Mutating a minibinder against an archaeal DUF3800 protein

The target is a DUF3800 domain-containing protein from Archaea.

Target sequence: MERYVYIDETGDLGEKGSRYFIITAIWVNNPAVLDRMIKNARRNKFKKELKKAQEIKANKSSPQLIEDLLKKLEVIEEFHAQSIILKKEDLHSKFLLGDKHKLYNFVCGRLGTIATDSRSLIVRIDRSKGKQSLVDDFNHYMESTFREGNHAREVEIYHSWSQSWSGLQLADVVSWAVFCKFEHGNDHYFRLIEKKIDISHIWK

Starting binder sequence: MKKEIKEAKKKAKEVIEELKKDYDAFKFYKALFYVAELAQDAKPISEEDAEELDALADYLYKEAEEIKEREKRRRR

The predicted pose of the binder on its target:
């Protein structure tokens, strides 16, 4: 059985002043369901809003579009999401504070500790991360972590452009819902998906 | 934390010797983050212990980077 994982992050590890950094993974068995969701939004109710958009970005989208997408994700039987929450002020280690690449790998590694019953995982990560040293060691670390935590015999990691992948666009939407809850204290979007998402905090 | 620090130092030394034989990012990062977790947990309890554990994590990181560089030169 193949499962598909799409990973995006929200918030910054350093300069932006956000209080939280969040990594979100969404899991589905059949990516075509996600493709149909995006295609329907573009052709129907949200045609005007999306007329010139190359991709759906949650922070540039109407509340109605975000709500529609989250409601539709929630009813997909096998859909599951996980978010790993880092509150930056709870981070004390000078070693981790000194290099955001190390911290990113650490936070992403928590995703791989979630067990699922899958033979094969295809993982896509938003390519906009732009870090050379993260690619080689990161892929090996994540492959091994997912294999160990998910009983998966095969794991493939891809760094992909969100313009080309509906799953990455929807991971962005879910990640935004979580970010609004923790950073802004507004759980309006989060409540629409809360039965399908597991929240894990790194440190308190 | 003295027991945990002693065990962490032993593990770091063992991992460094393993990496010298065959570099493996999974072994490296797993050990690194184990030490970093201990440093994070120690901070509210003992600043001295947290500093010692952060220094151990930095040492392990630097040794692993040197191992990677030697592997690159050997293959060239």
């Amino acid at each position: 059985m193949e499962r598909y994982v799409y990973i995006d992050e929200t918030g910054d590890l350093g300069e932006k002043g956000s209080r939280y950094f969040i990594i979100t993974a969404i899991w589905v068995n059949n990516p075509a369901v996600l493709d149909r969701m995006i295609k329907n939004a573009r052709r129907n109710k949200f045609k005007k809003e999306l007329k010139k958009a190359q991709e759906i970005k949650a922070n540039k989208s109407s509340p109605q579009l975000i709500e529609d997408l989250l409601k539709k994700l929630e009813v997909i039987e096998e859909f599951h999401a996980q978010s790993i929450i880092l509150k930056k002020e709870d981070l004390h280690s000078k070693f981790l504070l000194g290099d955001k690449h190390k911290l990113y790998n650490f936070v992403c590694g928590r995703l791989g500790t979630i067990a699922t019953d899958s033979r094969s995982l295809i993982v896509r990560i938003d390519r906009s991360k732009g870090k050379q040293s993260l690619v080689d060691d990161f892929n090996h670390y994540m492959e091994s972590t997912f294999r160990e935590g998910n009983h998966a015999r095969e794991v493939e990691i891809y760094h992909s452009w969100s313009q080309s992948w509906s799953g990455l666009q929807l991971a962005d939407v879910v990640s935004w819902a979580v970010f609004c809850k923790f950073e802004h204290g507004n759980d309006h979007y989060f409540r629409l998906i809360e039965k399908k998402i597991d929240i894990s905090h790194i440190w308190k | 934390m003295k027991k945990e620090i002693k065990e962490a130092k032993k593990k770091a030394k063992e991992v460094i010797e393993e990496l010298k034989k065959d570099y493996d990012a999974f072994k490296f990062y797993k050990a690194l983050f184990y030490v970093a977790e201990l440093a994070q947990d120690a901070k509210p309890i003992s600043e001295e212990d947290a500093e010692e554990l952060d220094a151990l994590a930095d040492y392990l990181y630097k040794e692993a980077e040197e191992i990677k560089e030697r592997e690159k030169r050997r293959r060239r």

All structures and outcomes here are computed predictions, and none has been tested experimentally.

Round 1 makes Q40→N in the binder's second helix, and predicted binding is improved. Glutamine hydrogen-bonds to the backbone of target D90, H92 and S93 and rests against L91, H92 and W203. Asparagine keeps all of this and also nestles against S93, so the shorter amide may fit this stretch more snugly. Nearby, a hydrogen bond to target W203 passes from binder E37 to D41, and binder D54 stops packing against target F95. This variant becomes the current lead.

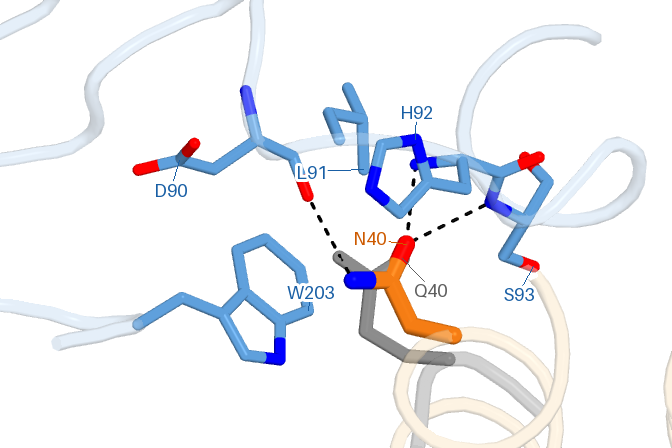
Q40→N beside target D90, L91, H92, S93 and W203, with the old side chain gray, the new one orange and target residues blue. Only one of the repeated predictions is pictured each time, with dashes for its possible hydrogen bonds; only those that persist from model to model count as bonds in the text.

Round 2 tries K43→Q/E71→R, which scores above the current lead. Binder position 43, in the second helix, touches target H92 as either lysine or glutamine, while position 71, in the third helix, has no lasting target contact in either form. Binder D54 regains its packing with target F95, and D41 loses its hydrogen bond to W203. These contacts do not clearly explain the gain. Both mutations are carried forward.

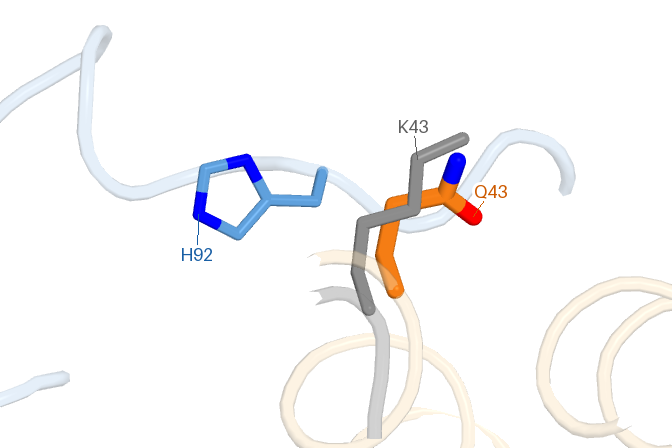
K43→Q next to target H92.

With F33→E/N40→V in round 3, the modelled interface deteriorates sharply. The binder can no longer be placed reliably on the target. In the current lead, F33 on the second helix lies against target N105, F106 and Y141, a largely aromatic patch where a carboxylate is probably unwelcome. Valine at 40 has no amide to bond with the target backbone. Either loss could be responsible, and neither mutation is kept.

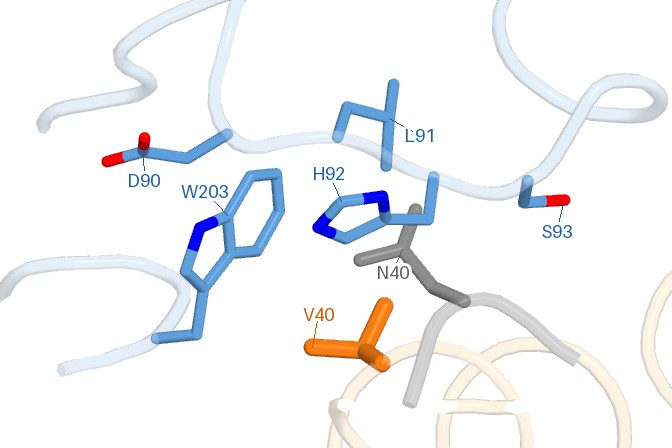
N40→V with target D90, L91, H92, S93 and W203.

Round 4 introduces K30→H/F33→L, both in the second helix, and is far inferior by the score. Binder position 30 only grazes target Y141 before and after. Leucine at 33 still meets target F106 and Y141 but no longer reaches N105. This suggests that a smaller hydrophobic group cannot replace the ring, although the histidine may share the blame. The pair is dropped.

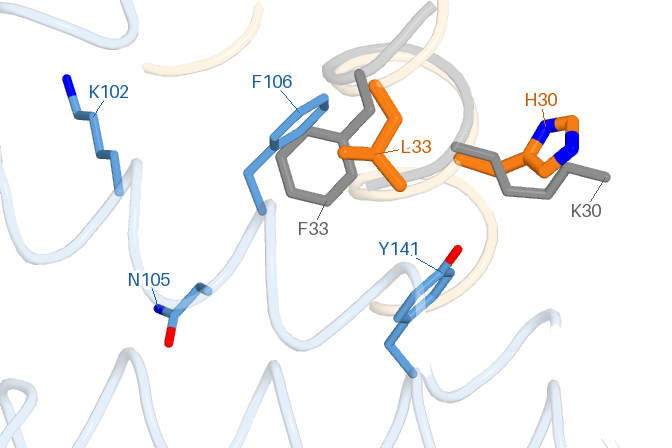
K30→H/F33→L near target K102, N105, F106 and Y141.

Round 5 tests A57→F in the third helix. Predicted affinity decreases greatly, and the variant has no dependable modelled position on the target. The alanine's methyl group sits directly against target F95, so there is probably too little room for a phenyl ring. Alanine stays.

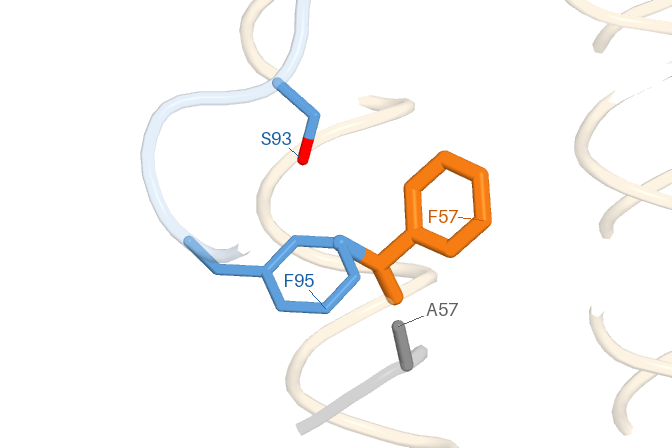
A57→F beside target S93 and F95.

In round 6, D41→K/Y61→E scores far below the current lead. Binder Y61, on the third helix, leans on target F95 and K102; glutamate forms a salt bridge with K102 but gives up F95. On the second helix, D41 only brushes target W203, and lysine finds no stable partner. Binder N40 also loses its contacts with target L91 and S93. New contacts from binder D24 to target H140 and from binder A36 to target F95 apparently do not compensate. Both mutations are discarded.

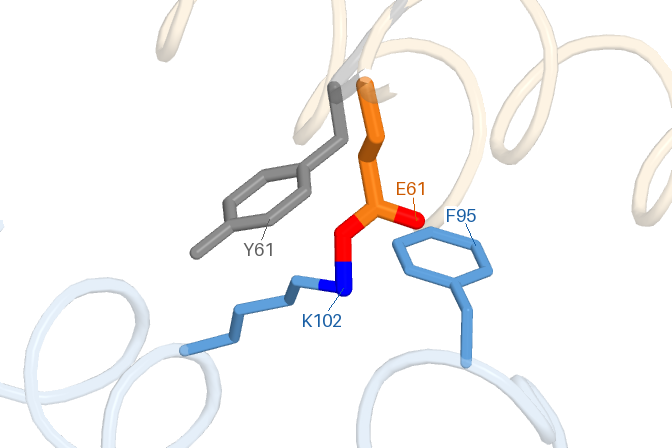
Y61→E with target F95 and K102.

Round 7 combines F33→H/D54→L, and predicted binding is greatly reduced. No trustworthy arrangement of the complex emerges, so only the old contacts offer clues. Binder D54, on the third helix, hydrogen-bonds to target S93 and to the backbone of K94 and F95, which a leucine side chain cannot do. Histidine keeps a ring at 33, but a smaller, more polar one that may suit target F106 and Y141 less well. The current lead stands.

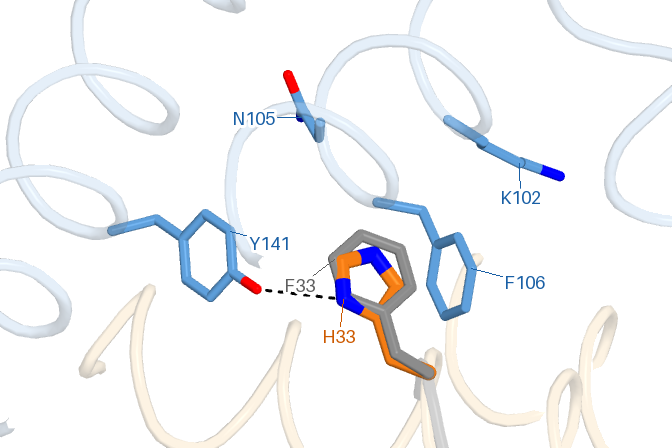
F33→H among target K102, N105, F106 and Y141.

The mutations of round 8 are N40→Y/D54→K/Y61→D, and the result is far inferior by the score. The binder's placement is again uncertain. Tyrosine puts bulk where a small amide bonded to the target backbone, lysine reverses the charge that faced the backbone of target K94 and F95, and aspartate removes a ring from beside F95. Each is plausibly harmful, but their effects cannot be separated, and none is retained.

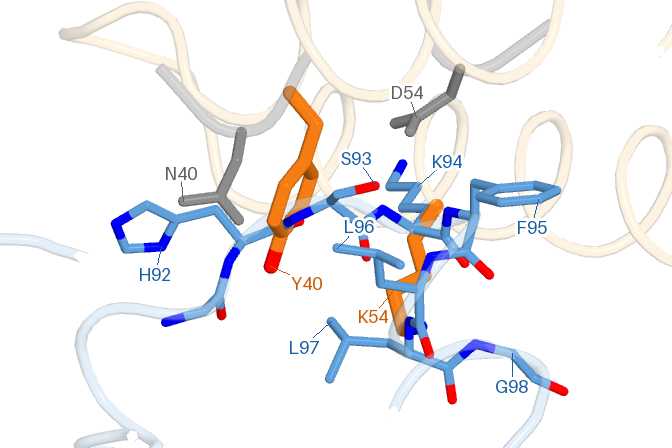
N40→Y/D54→K laid onto the earlier design's pose, with target residues L91 through G98.

Round 9 brings F28→H/E37→M/D54→Q, and the modelled interface deteriorates greatly. On the binder's second helix, position 28 loses a marginal contact with target D137, and position 37 trades a salt bridge with target R110 for packing against F106 and W203. Glutamine at 54 keeps the backbone bonds to target K94 and F95 but loses S93. Binder Y23 also lets go of target D137, while binder E65 now sits close to that like charge. The losses around S93 and D137 are plausible causes. The set is rejected.

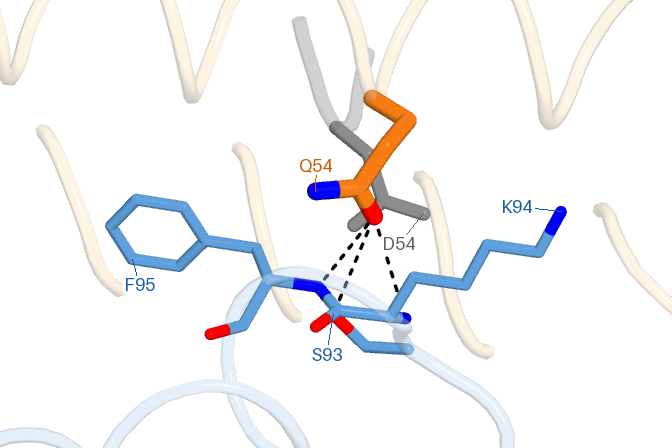
D54→Q beside target S93, K94 and F95.

In round 10, D58→K on the third helix reduces predicted binding. The aspartate lies at the edge of contact with target F95 and K102. Lysine settles against F95, while binder D54 loses its own packing there. Bringing a positive charge near target K102 may also be costly. Although binder D24 gains a hydrogen bond to target H140 and binder F33 reaches target L96, aspartate remains in the current lead.

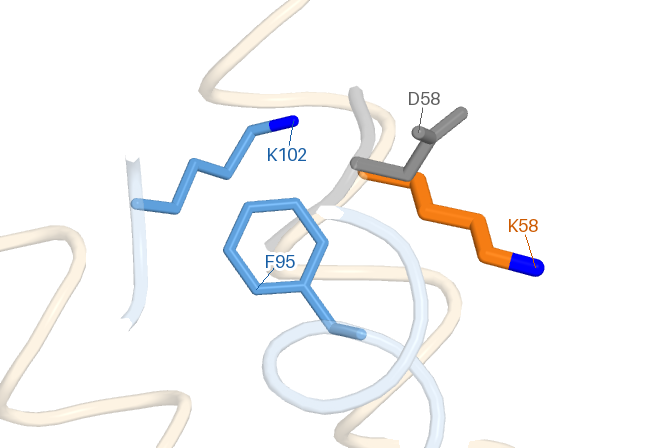
D58→K near target F95 and K102.

Round 11 makes F33→M alone, and predicted affinity decreases. Methionine holds on to target F106 but loses N105 and Y141. With no other mutation to confuse the reading, this suggests that a broad, flat ring spans the patch better than a flexible hydrophobic chain, in keeping with the earlier glutamate, leucine and histidine variants. Phenylalanine is retained.

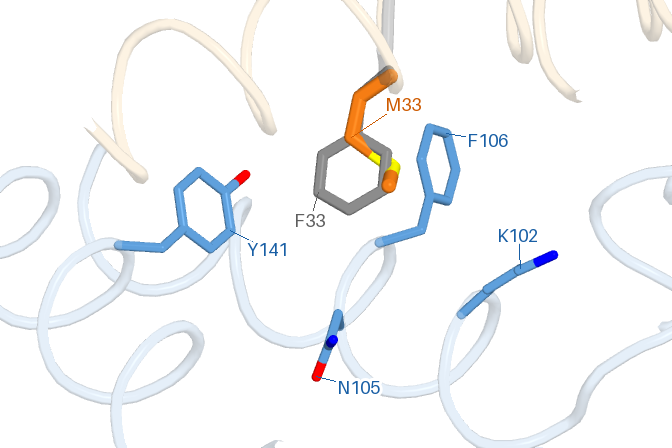
F33→M with target K102, N105, F106 and Y141.

Round 12 applies A25→S/E37→K, both in the second helix, and is superior by the score. Alanine at 25 touched target D137, H140 and Y141; serine stays against D137 and hydrogen-bonds to the backbone of D137 and Y141. Lysine at 37 gives up the salt bridge to target R110 and lies along F106 and W203, whose aromatic faces may suit its long chain and positive tip. Binder F33 also gains target F138. Either mutation could account for the gain, and both enter the current lead.

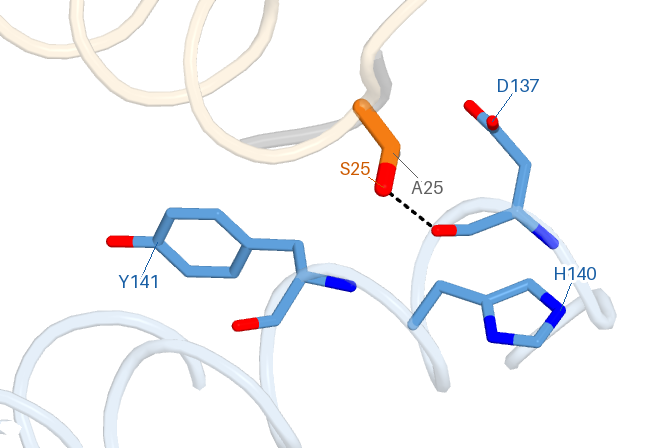
A25→S beside target D137, H140 and Y141.

With F26→R/A50→G/K68→Q in round 13, the modelled interface improves. Arginine at 26, on the second helix, keeps the phenylalanine's contacts with target Y141, S144 and E148, loses T145, and adds a salt bridge to E148. On the third helix, glutamine at 68 replaces a salt bridge to target D137 with a hydrogen bond, and position 50 has no persistent target contact either way. Binder S25 exchanges its bond to the Y141 backbone for another to D137 and touches target H140. The new charge pair is an appealing explanation, but it is not tested alone. All three mutations are carried forward.

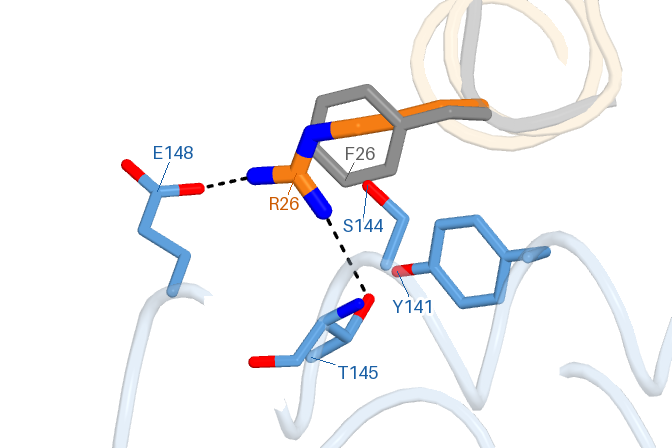
F26→R with target Y141, S144, T145 and E148.

Round 14 tries K37→A, which scores far below the current lead. Alanine still touches target F106 but cannot reach W203, which instead takes a hydrogen bond from binder D41. Farther away, binder S25 loses a hydrogen bond to target D137 and its packing with H140 and Y141. Reach at position 37 therefore seems to matter, though methionine's similar contacts did not rescue the combination in round 9. Lysine stays.

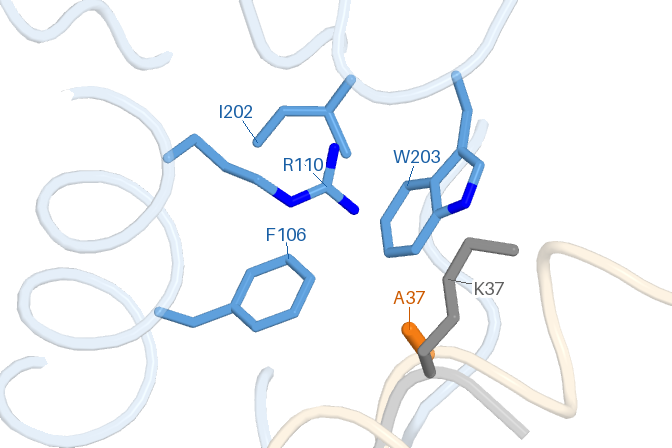
K37→A near target F106, R110, I202 and W203.

Round 15 places E65→W on the third helix, and predicted binding is essentially unchanged. A salt bridge to target K131 gives way to hydrophobic contact with L134, perhaps an even trade. Binder S25 regains its bond to the target Y141 backbone while losing one to D137 and its contact with H140. The mutation is not adopted.

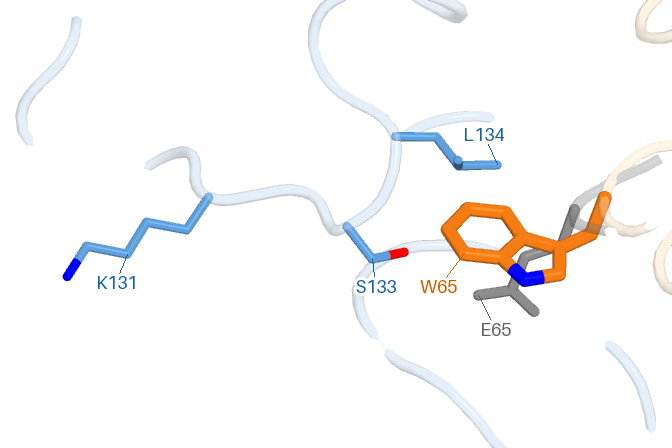
E65→W beside target K131, S133 and L134.

The best design overall is the lead from round 13, carrying A25→S/F26→R/E37→K/Q40→N/K43→Q/A50→G/K68→Q/E71→R. It scores far above the starting design, and its interface is predicted with confidence.

Final binder sequence: MKKEIKEAKKKAKEVIEELKKDYDSRKFYKALFYVAKLANDAQPISEEDGEELDALADYLYKEAEEIQERRKRRRR

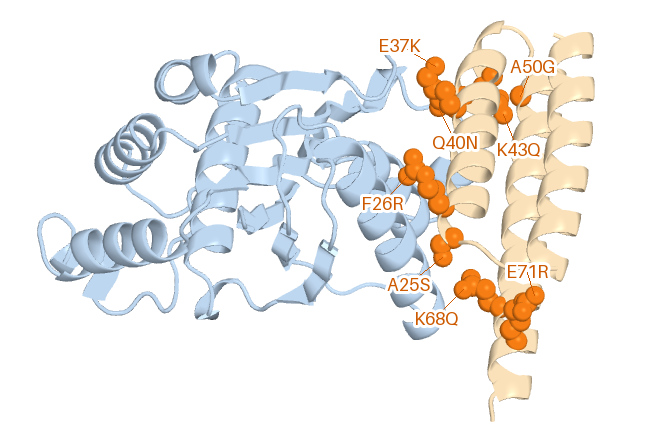
The whole final complex, with the target pale blue, the binder pale orange and the side chains that differ from the start shown as orange spheres.

The predictions favor a binder that meets the target's D90 to F95 stretch with short polar side chains: asparagine at 40, which outdoes glutamine, and aspartate at 54, both bonding to exposed backbone. Around target F95, they favor a small alanine at binder position 57, aspartate over lysine at 58 and, less certainly, tyrosine at 61. The aromatic surface of target F106, Y141 and W203 is best served by phenylalanine at binder position 33 and a long side chain, here lysine, at 37. Toward the acidic target residues D137 and E148, the favored design offers hydrogen bonds from Y23, S25 and Q68 and a positive charge from R26, though none of these was varied alone.

The clearest things to avoid are bulk at binder position 57, truncation at 37, lysine at 58 and loss of the phenyl ring at 33. Replacing D54, or putting valine or tyrosine at 40, also looks risky for predicted binding, although that evidence comes only from combined mutations.